# Swapping side chains on a nanobody against YoeB

The surface this nanobody covers is a helical face of the bacterial endoribonuclease YoeB, together with the strand at the start of its chain. It offers a mix of hydrophobic, polar and charged side chains. None of these binders has been made or tested, so all structures and binding outcomes are computed predictions.

Target sequence: MELRWSKNALKDIEYWKKTDSTKVKRIKELINNIVDSPYEGIGKPEPLRFEWTGYWSRRINSEHRLIYKYNEQYIEIVSCRYHYGK

Starting nanobody: QVQLVESGGGLVQAEGSLRLSCLVSGDAFSDSLLGWYRQAPGKQREFVARINSRGNIYYADSVRGRFTISKDNSKKTLYLQMGSLQPEDTAVYYCRLVSLGIYWGQGTQVTVSS

Predicted structure:
């Protein structure tokens, strides 16, 4: 099992490291839960639709989401800032 | 950077006990999912035990009731107390940490004789 960060997600986590360490701690907590239970658990896991089919969302807070894809080989983090749009 | 160093492996007779330790360097210990895995010769690495940042513990069925995972946040050390050891427990034991990455130690050999 690998944990992979997209370029965008790396920018997001670096933003949080510089501006709000509580978001970093929350993101770690979400990742830990995803490793244990990819589609159930904390942060209201929801599947995404359309061009994001296969990706899932977890709430960092009311404004921000962790967007990821899981399979047996890796977890891909694609975003951890902003509200993934509807 | 996160580094993990296992210790406490060795040779022990069947029905004996060992305690493994995993010292974590870096700042991620208390917020992390921590675990022990093992790999016997010619076999795939398999899950042994894990403890999450909230203290919830899981064991592989093959070790439940014989092994105990624990941690000491002040010493940044993960432990595996192994009891009632059998030859089938012979393996290299690895600790693993999950935070913003997945990190492994280099492993410690446990050999259980006759």
């Amino acid at each position: 099992m690998e944990l992979r960060w997209s370029k965008n997600a790396l920018k997001d986590i670096e933003y949080w490291k510089k501006t709000d360490s509580t978001k970093v701690k929350r993101i770690k907590e979400l990742i830990n839960n995803i490793v244990d239970s990819p589609y159930e658990g904390i942060g209201k896991p929801e599947p995404l639709r359309f061009e994001w089919t296969g990706y899932w969302s977890r709430r960092i807070n009311s404004e921000h989401r962790l967007i990821y894809k899981y399979n047996e080989q890796y977890i891909e983090i694609v975003s951890c800032r902003y509200h993934y749009g509807k | 950077q996160v580094q993990l160093v296992e210790s406490g492996g060795g040779l022990v007779q069947a029905e004996g006990s060992l305690r493994l330790s995993c010292l974590v360097s870096g700042d991620a210990f208390s917020d992390s999912l921590l675990g022990w895995y093992r790999q016997a010769p010619g076999k795939q690495r398999e899950f042994v035990a894990r403890i999450n940042s909230r203290g919830n513990i899981y064991y592989a069925d093959s070790v439940r009731g014989r092994f105990t995972i624990s941690k000491d946040n002040s010493k940044k050390t993960l432990y595996l107390q192994m009891g009632s050891l059998q030859p089938e427990d012979t393996a290299v034991y690895y600790c693993r940490l999950v935070s913003l990455g997945i990190y492994w130690g280099q492993g410690t050999q446990v050999t259980v004789s006759s």

Residues are numbered sequentially along each chain, with no antibody numbering scheme. The binder's three recognition loops are CDR1, CDR2 and CDR3. Each design is built on and compared with the baseline, the best design so far, beginning with the starting nanobody.

## Val98 to Asn, Gly101 to Val and Ile102 to Arg

What happens when these three CDR3 swaps arrive together?

Prediction: The design is much less likely to bind, by the model.

In the baseline, Ile102 rests against the target's Met1, Glu2 and Leu3. Val98 grazes target Ile31, Asn32 and Val35, and Gly101 brushes Leu3. Polar groups may suit these largely hydrophobic neighbors poorly, but the model cannot place the variant reliably, and no single swap can be blamed.

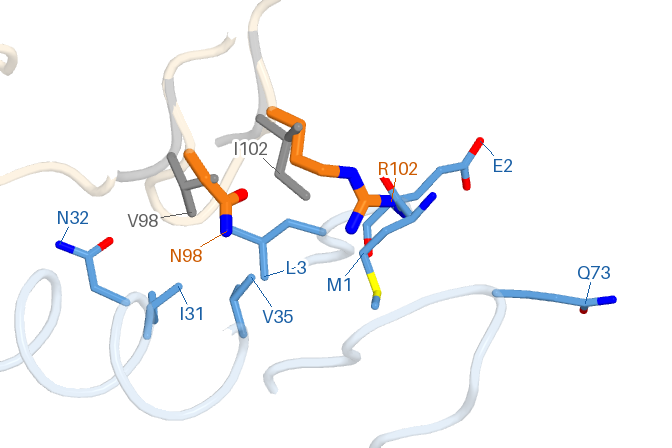
Ile102 to Arg and Val98 to Asn, overlaid on the baseline pose near target Met1, Leu3 and Val35, with old side chains gray, new ones orange and target residues blue. These views use one predicted model apiece and draw its polar contacts as dashes; the discussion ignores those that don't recur across predictions.

## Val98 to Leu, Ser99 to Leu and Gly101 to Tyr

How does CDR3 respond to three larger side chains?

Prediction: Predicted binding is much weaker.

All three original residues touch the target lightly, Ser99 at Leu3, Lys28, Ile31 and Asn32. The variant has no dependable pose. Light contact need not mean spare room, and the combined bulk may crowd the interface or reshape the loop.

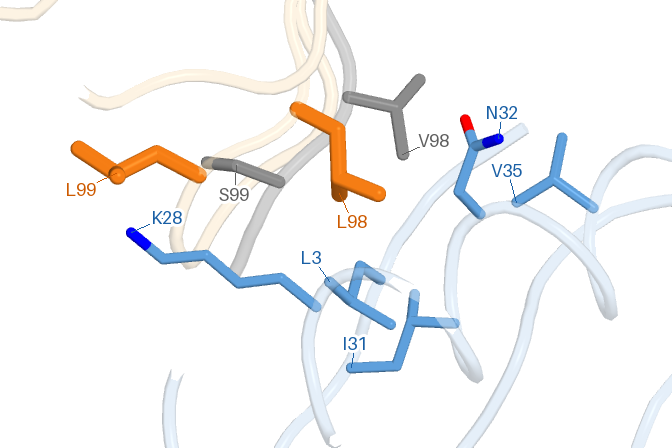
Val98 to Leu and Ser99 to Leu near target Leu3, Lys28, Ile31 and Val35.

## Ser32 to Tyr

What does an aromatic ring do at this CDR1 position?

Prediction: By the model, this design is less likely to bind.

The binder's serine skims target Asn32. Tyrosine also reaches target Lys28, but both contacts are faint. The ring finds no snug fit, though these contacts do not explain the decline.

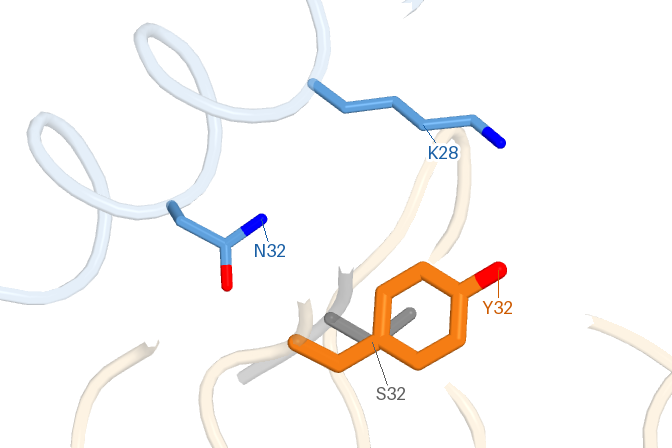
Ser32 to Tyr beside target Lys28 and Asn32.

## Ile102 to Asn

Is an amide a good exchange for this CDR3 hydrocarbon?

Prediction: The swap makes predicted binding much weaker.

Isoleucine's packing against target Met1, Glu2 and Leu3 gives way to a hydrogen bond with the Met1 backbone. Elsewhere, binder Arg96 gains a hydrogen bond to that backbone, binder Asn52 gains one to target Asp36, and binder Asp31 forms a salt bridge with target Lys28. These polar gains apparently cannot repay the lost packing.

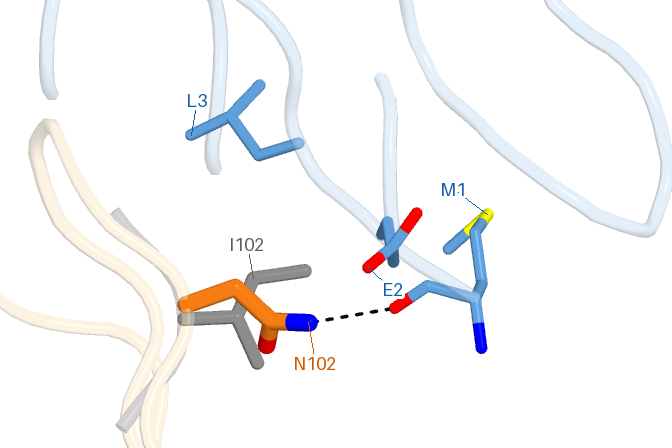
Ile102 to Asn beside target Met1, Glu2 and Leu3.

## Arg54 to Asn

What follows when this CDR2 residue becomes short and neutral?

Prediction: Predicted binding is weaker.

Arginine just reaches target Ile42, whereas asparagine just reaches target Glu29. Trading one marginal contact for another says little about the cause, although reduced reach could contribute.

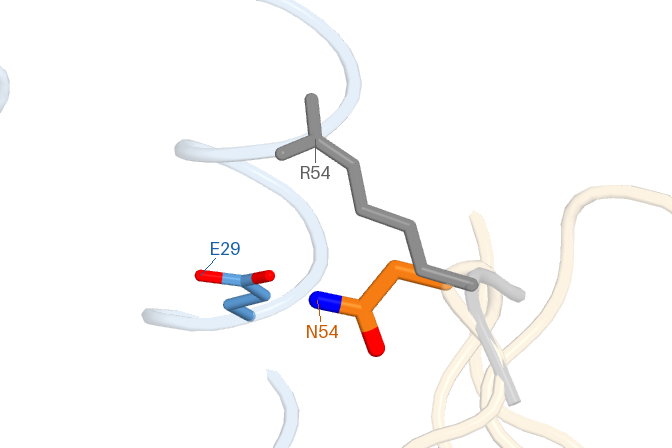
Arg54 to Asn near target Glu29, with the old binder overlaid on the new pose.

## Leu100 to Met

Can one hydrophobic residue stand in for another in CDR3?

Prediction: The methionine design is less likely to bind, by the model.

Both residues nestle against target Trp5, Ile13 and Lys28, and both hydrogen-bond to Trp5 through their backbone. With the partners unchanged, the explanation may be shape: branched leucine could fit more snugly than flexible methionine.

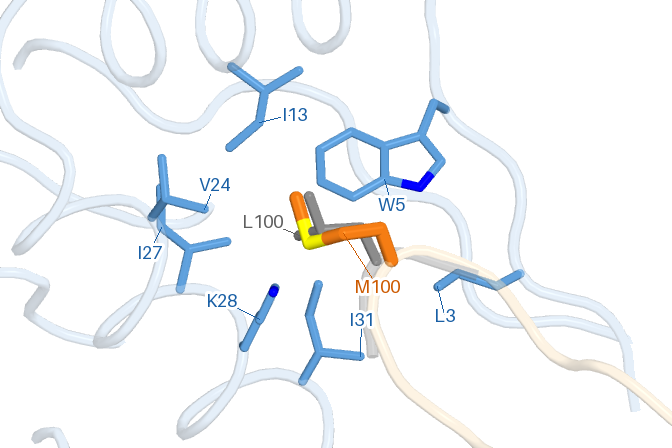
Leu100 to Met among target Trp5, Ile13 and Lys28.

## Asn52 to Gln

Does lengthening this CDR2 amide by one carbon matter?

Prediction: Predicted binding is about the same, and the baseline keeps its asparagine.

Glutamine turns a glancing contact with target Asp36 into a hydrogen bond. An exposed hydrogen bond often replaces one with water, which may be why it brings no clear gain.

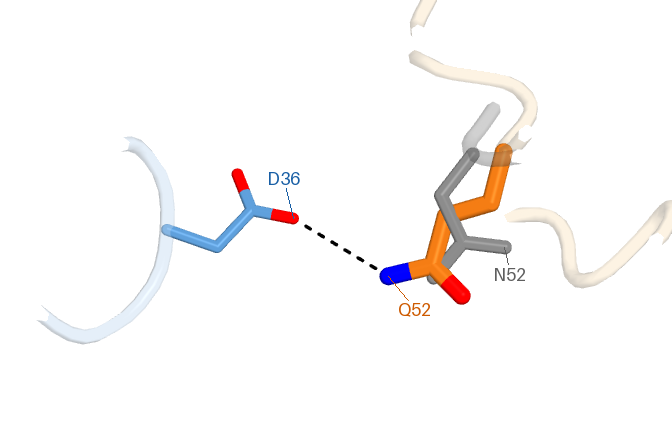
Asn52 to Gln beside target Asp36.

## Arg50 to His, Arg54 to His and Ile102 to Trp

How do two histidines in CDR2 and a tryptophan in CDR3 fare?

Prediction: The model finds this design far less likely to bind.

Arg50 normally lies against target Asp36 and forms a salt bridge with it, which a shorter, mostly neutral histidine would struggle to keep. The swaps also alter Arg54 near target Ile42 and put a large ring where Ile102 meets the target's first residues. With no reliable pose, their effects remain entangled.

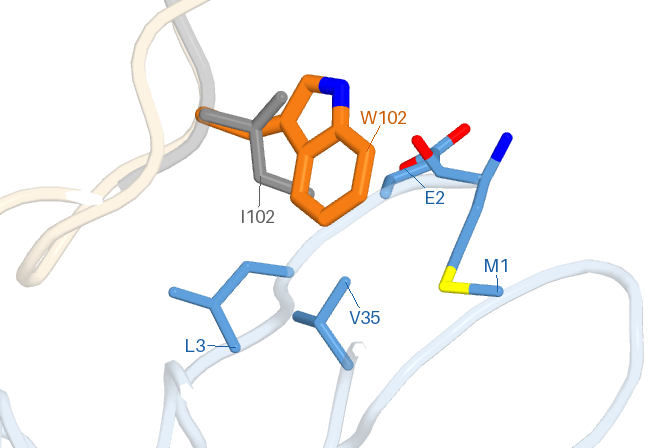
Ile102 to Trp near target Met1, Glu2, Leu3 and Val35.

## Ala28 to Gly, Arg54 to Tyr and Tyr58 to Lys

What comes of one swap in CDR1 and two in CDR2?

Prediction: Predicted binding is stronger, and this design becomes the baseline.

Tyr54 exchanges arginine's faint contact with target Ile42 for a hydrogen bond to target Glu29. Binder Gly28 brushes target Lys28, where alanine had no lasting contact, and position 58 has none before or after. Tyrosine's long reach and hydroxyl make it a plausible contributor, but the gain belongs to the three swaps together.

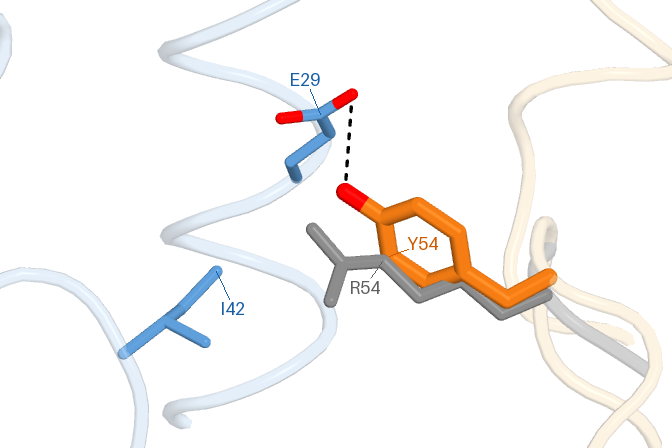
Arg54 to Tyr with target Glu29 and Ile42.

## Ser53 to Glu

What does a longer, acidic side chain do here in CDR2?

Prediction: This design is more likely to bind, by the model, so Glu53 joins the baseline.

Serine makes no steady contact with the target. Glutamate lies against target Asn32 and hydrogen-bonds to it. Its length probably closes the gap, while its carboxylate suits the asparagine's hydrogen-donating amide.

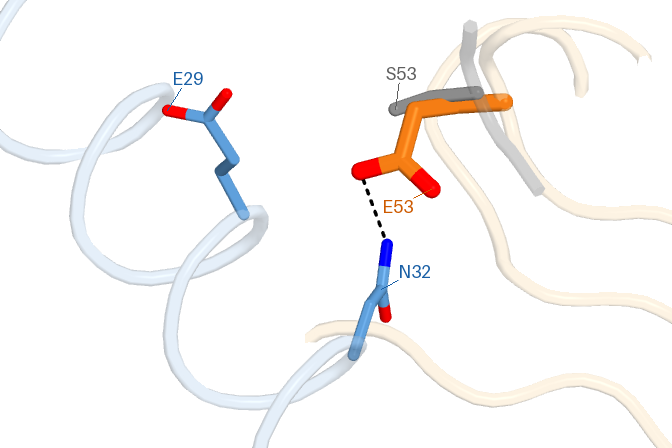
Ser53 to Glu near target Glu29 and Asn32.

## Leu100 to Thr

How does a smaller residue with a hydroxyl perform in CDR3?

Prediction: Predicted binding becomes much weaker.

Leucine's seat against target Trp5, Ile13 and Lys28 gives way to an uncertain pose. Threonine is probably too short and polar for this patch. Together with the methionine result, this suggests that both hydrophobicity and shape matter.

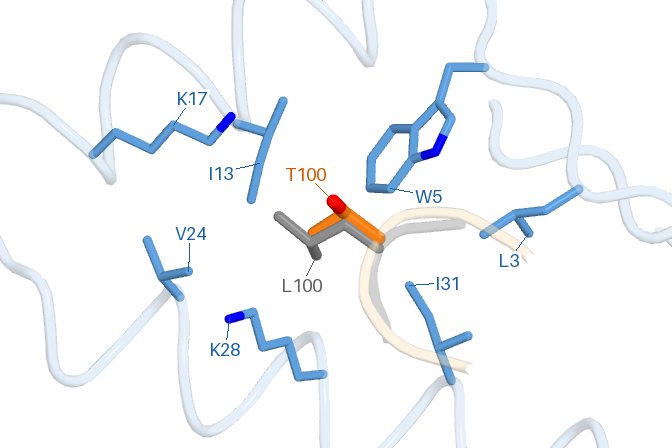
Leu100 to Thr near target Trp5, Ile13 and Lys28.

## Arg50 to Lys

Are the two basic side chains interchangeable at this CDR2 position?

Prediction: With lysine, predicted binding is weaker.

Lysine preserves both the packing and the salt bridge with target Asp36, so no lost contact accounts for the result. Arginine's flat guanidinium group may simply meet the carboxylate with better geometry.

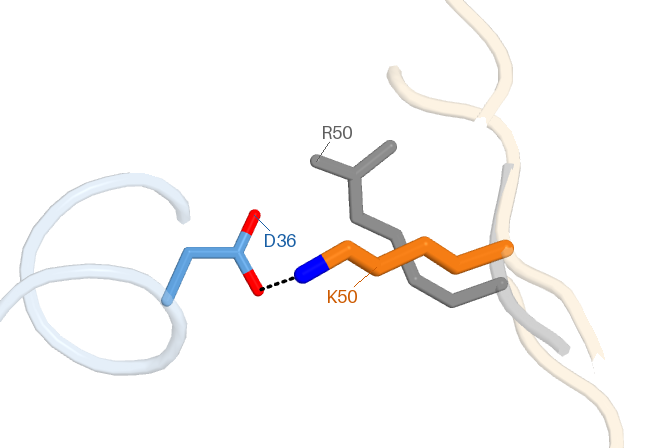
Arg50 to Lys beside target Asp36.

## Asp31 to Lys, Arg50 to His and Leu100 to Trp

What is the effect of this swap in each loop?

Prediction: Binding is far less likely, by the model.

In the current baseline, binder Asp31 forms a salt bridge with target Lys28 and a backbone hydrogen bond to target Asn32. Lysine would bring like charges together. Histidine could lose the bridge to target Asp36, and tryptophan could overfill the space by target Trp5. Each is only a suspect, since the variant settles into no convincing pose.

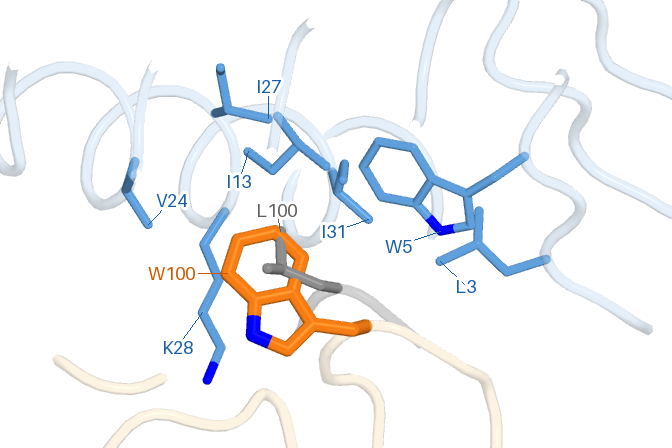
Leu100 to Trp near target Trp5, Ile13 and Lys28.

## Gly28 to Ser, Tyr54 to Asp and Val98 to Tyr

Where do a hydroxyl in CDR1, an acid in CDR2 and a ring in CDR3 lead?

Prediction: They lead to much weaker predicted binding.

Binder Gly28 only brushes target Lys28, but Tyr54 now rests on target Glu29 as well as hydrogen-bonding to it, and Val98 sits against target Val35. Aspartate might repel Glu29, and tyrosine might crowd Val35. The model offers no trustworthy pose to check either idea.

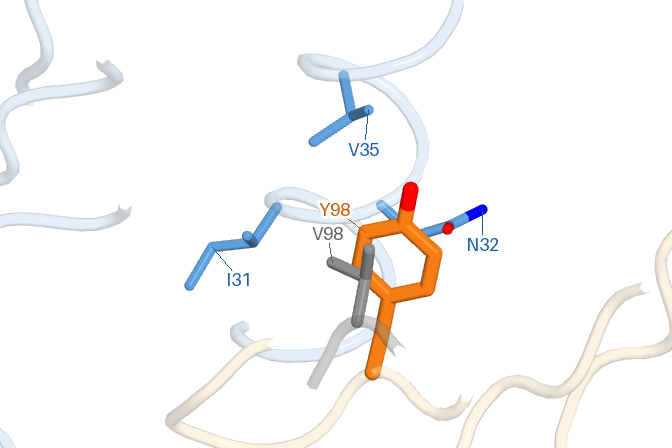
Val98 to Tyr near target Ile31, Asn32 and Val35.

## Ser32 to Phe, Tyr54 to Trp and Leu100 to Val

What if CDR1 and CDR2 take larger side chains while CDR3 takes a smaller one?

Prediction: By the model, this combination is much less likely to bind.

Phenylalanine adds bulk where serine skims target Asn32, tryptophan lacks the hydroxyl that tyrosine offers target Glu29, and valine shortens the reach toward target Trp5 and Ile13. Any of these could matter, and the variant's placement is too uncertain to say more.

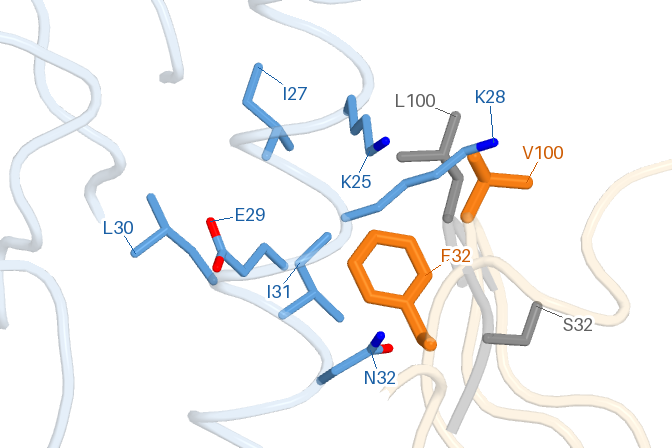
Leu100 to Val and Ser32 to Phe, overlaid on the baseline pose near target Lys28, Ile31 and Asn32.

## Leu33 to Phe

How does an aromatic side chain compare with a branched one here in CDR1?

Prediction: Predicted binding is far weaker with phenylalanine.

Leucine fits against target Asn32, Val35 and Asp36, while phenylalanine keeps only Asn32. Binder Asp31 and Glu53 both lose their hydrogen bonds to that asparagine, and Glu53 loses its packing too. Binder Arg96 gains a salt bridge with target Asp36, and binder Val98 and Ser99 settle against target Asn32 and Lys28, respectively. The ring appears to push the interface into a poorer arrangement.

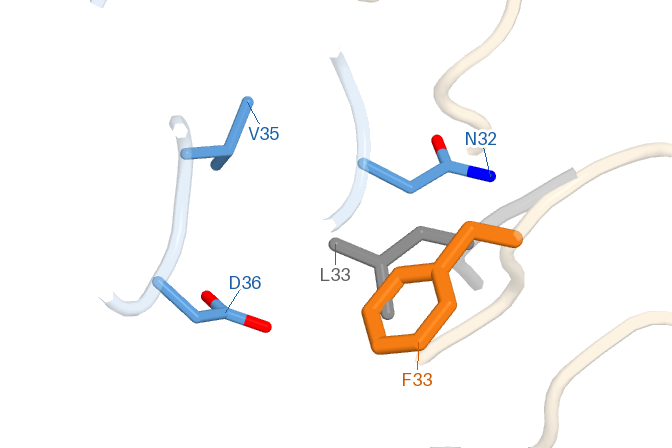
Leu33 to Phe beside target Asn32, Val35 and Asp36.

## Tyr54 to Lys, Ser99 to Ile and Leu100 to Arg

What results from a lysine in CDR2 with an isoleucine and an arginine in CDR3?

Prediction: The design is much less likely to bind, by the model.

Lysine could in principle pair with target Glu29, but it gives up tyrosine's ring. Isoleucine enlarges a residue already grazing the target, and arginine brings positive charge to the hydrophobic patch beside target Lys28. No dependable pose emerges, and the swaps cannot be judged separately.

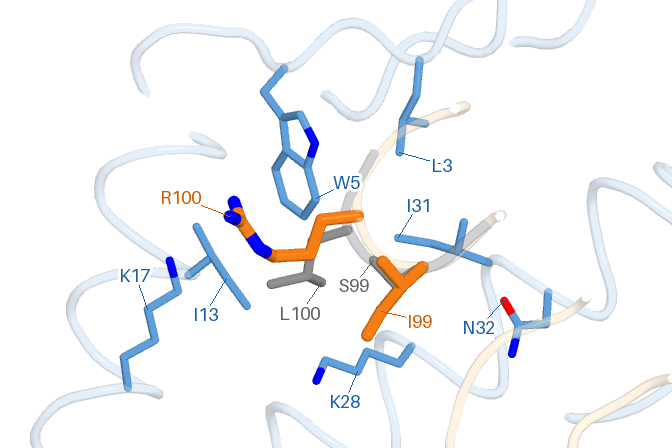
Leu100 to Arg and Ser99 to Ile, overlaid on the baseline pose near target Trp5, Ile13, Lys28 and Asn32.

## What the predictions favor against YoeB

The best design carries Ala28 to Gly, Ser53 to Glu, Arg54 to Tyr and Tyr58 to Lys. Its predicted binding is much stronger than the starting nanobody's, and the model is confident in its interface.

Final nanobody: QVQLVESGGGLVQAEGSLRLSCLVSGDGFSDSLLGWYRQAPGKQREFVARINEYGNIKYADSVRGRFTISKDNSKKTLYLQMGSLQPEDTAVYYCRLVSLGIYWGQGTQVTVSS

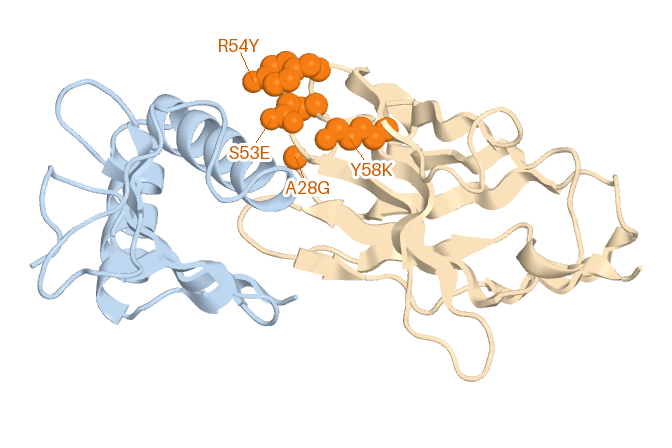
The final complex, with the target pale blue, the binder pale orange and side chains that differ from the start as orange spheres.

The predictions favor branched hydrophobic side chains at the heart of the interface. Binder Leu100 fits against target Trp5, Ile13 and Lys28, Ile102 covers the target's first residues, and Leu33 spans target Asn32, Val35 and Asp36. Binder Val98 also rests on Val35, though it is never varied alone.

Around these, the predictions favor polar groups with matching reach: binder Arg50 for target Asp36, and binder Glu53 for target Asn32. Binder Asp31 pairs with target Lys28 and binder Tyr54 with target Glu29, although neither has its contribution isolated.

The swaps to avoid, by the model, are polar replacements at binder positions 100 and 102, rings at 32 and 33, and even the close substitutes methionine at 100 and lysine at 50. An added hydrogen bond does not by itself promise stronger predicted binding, especially when it costs existing packing.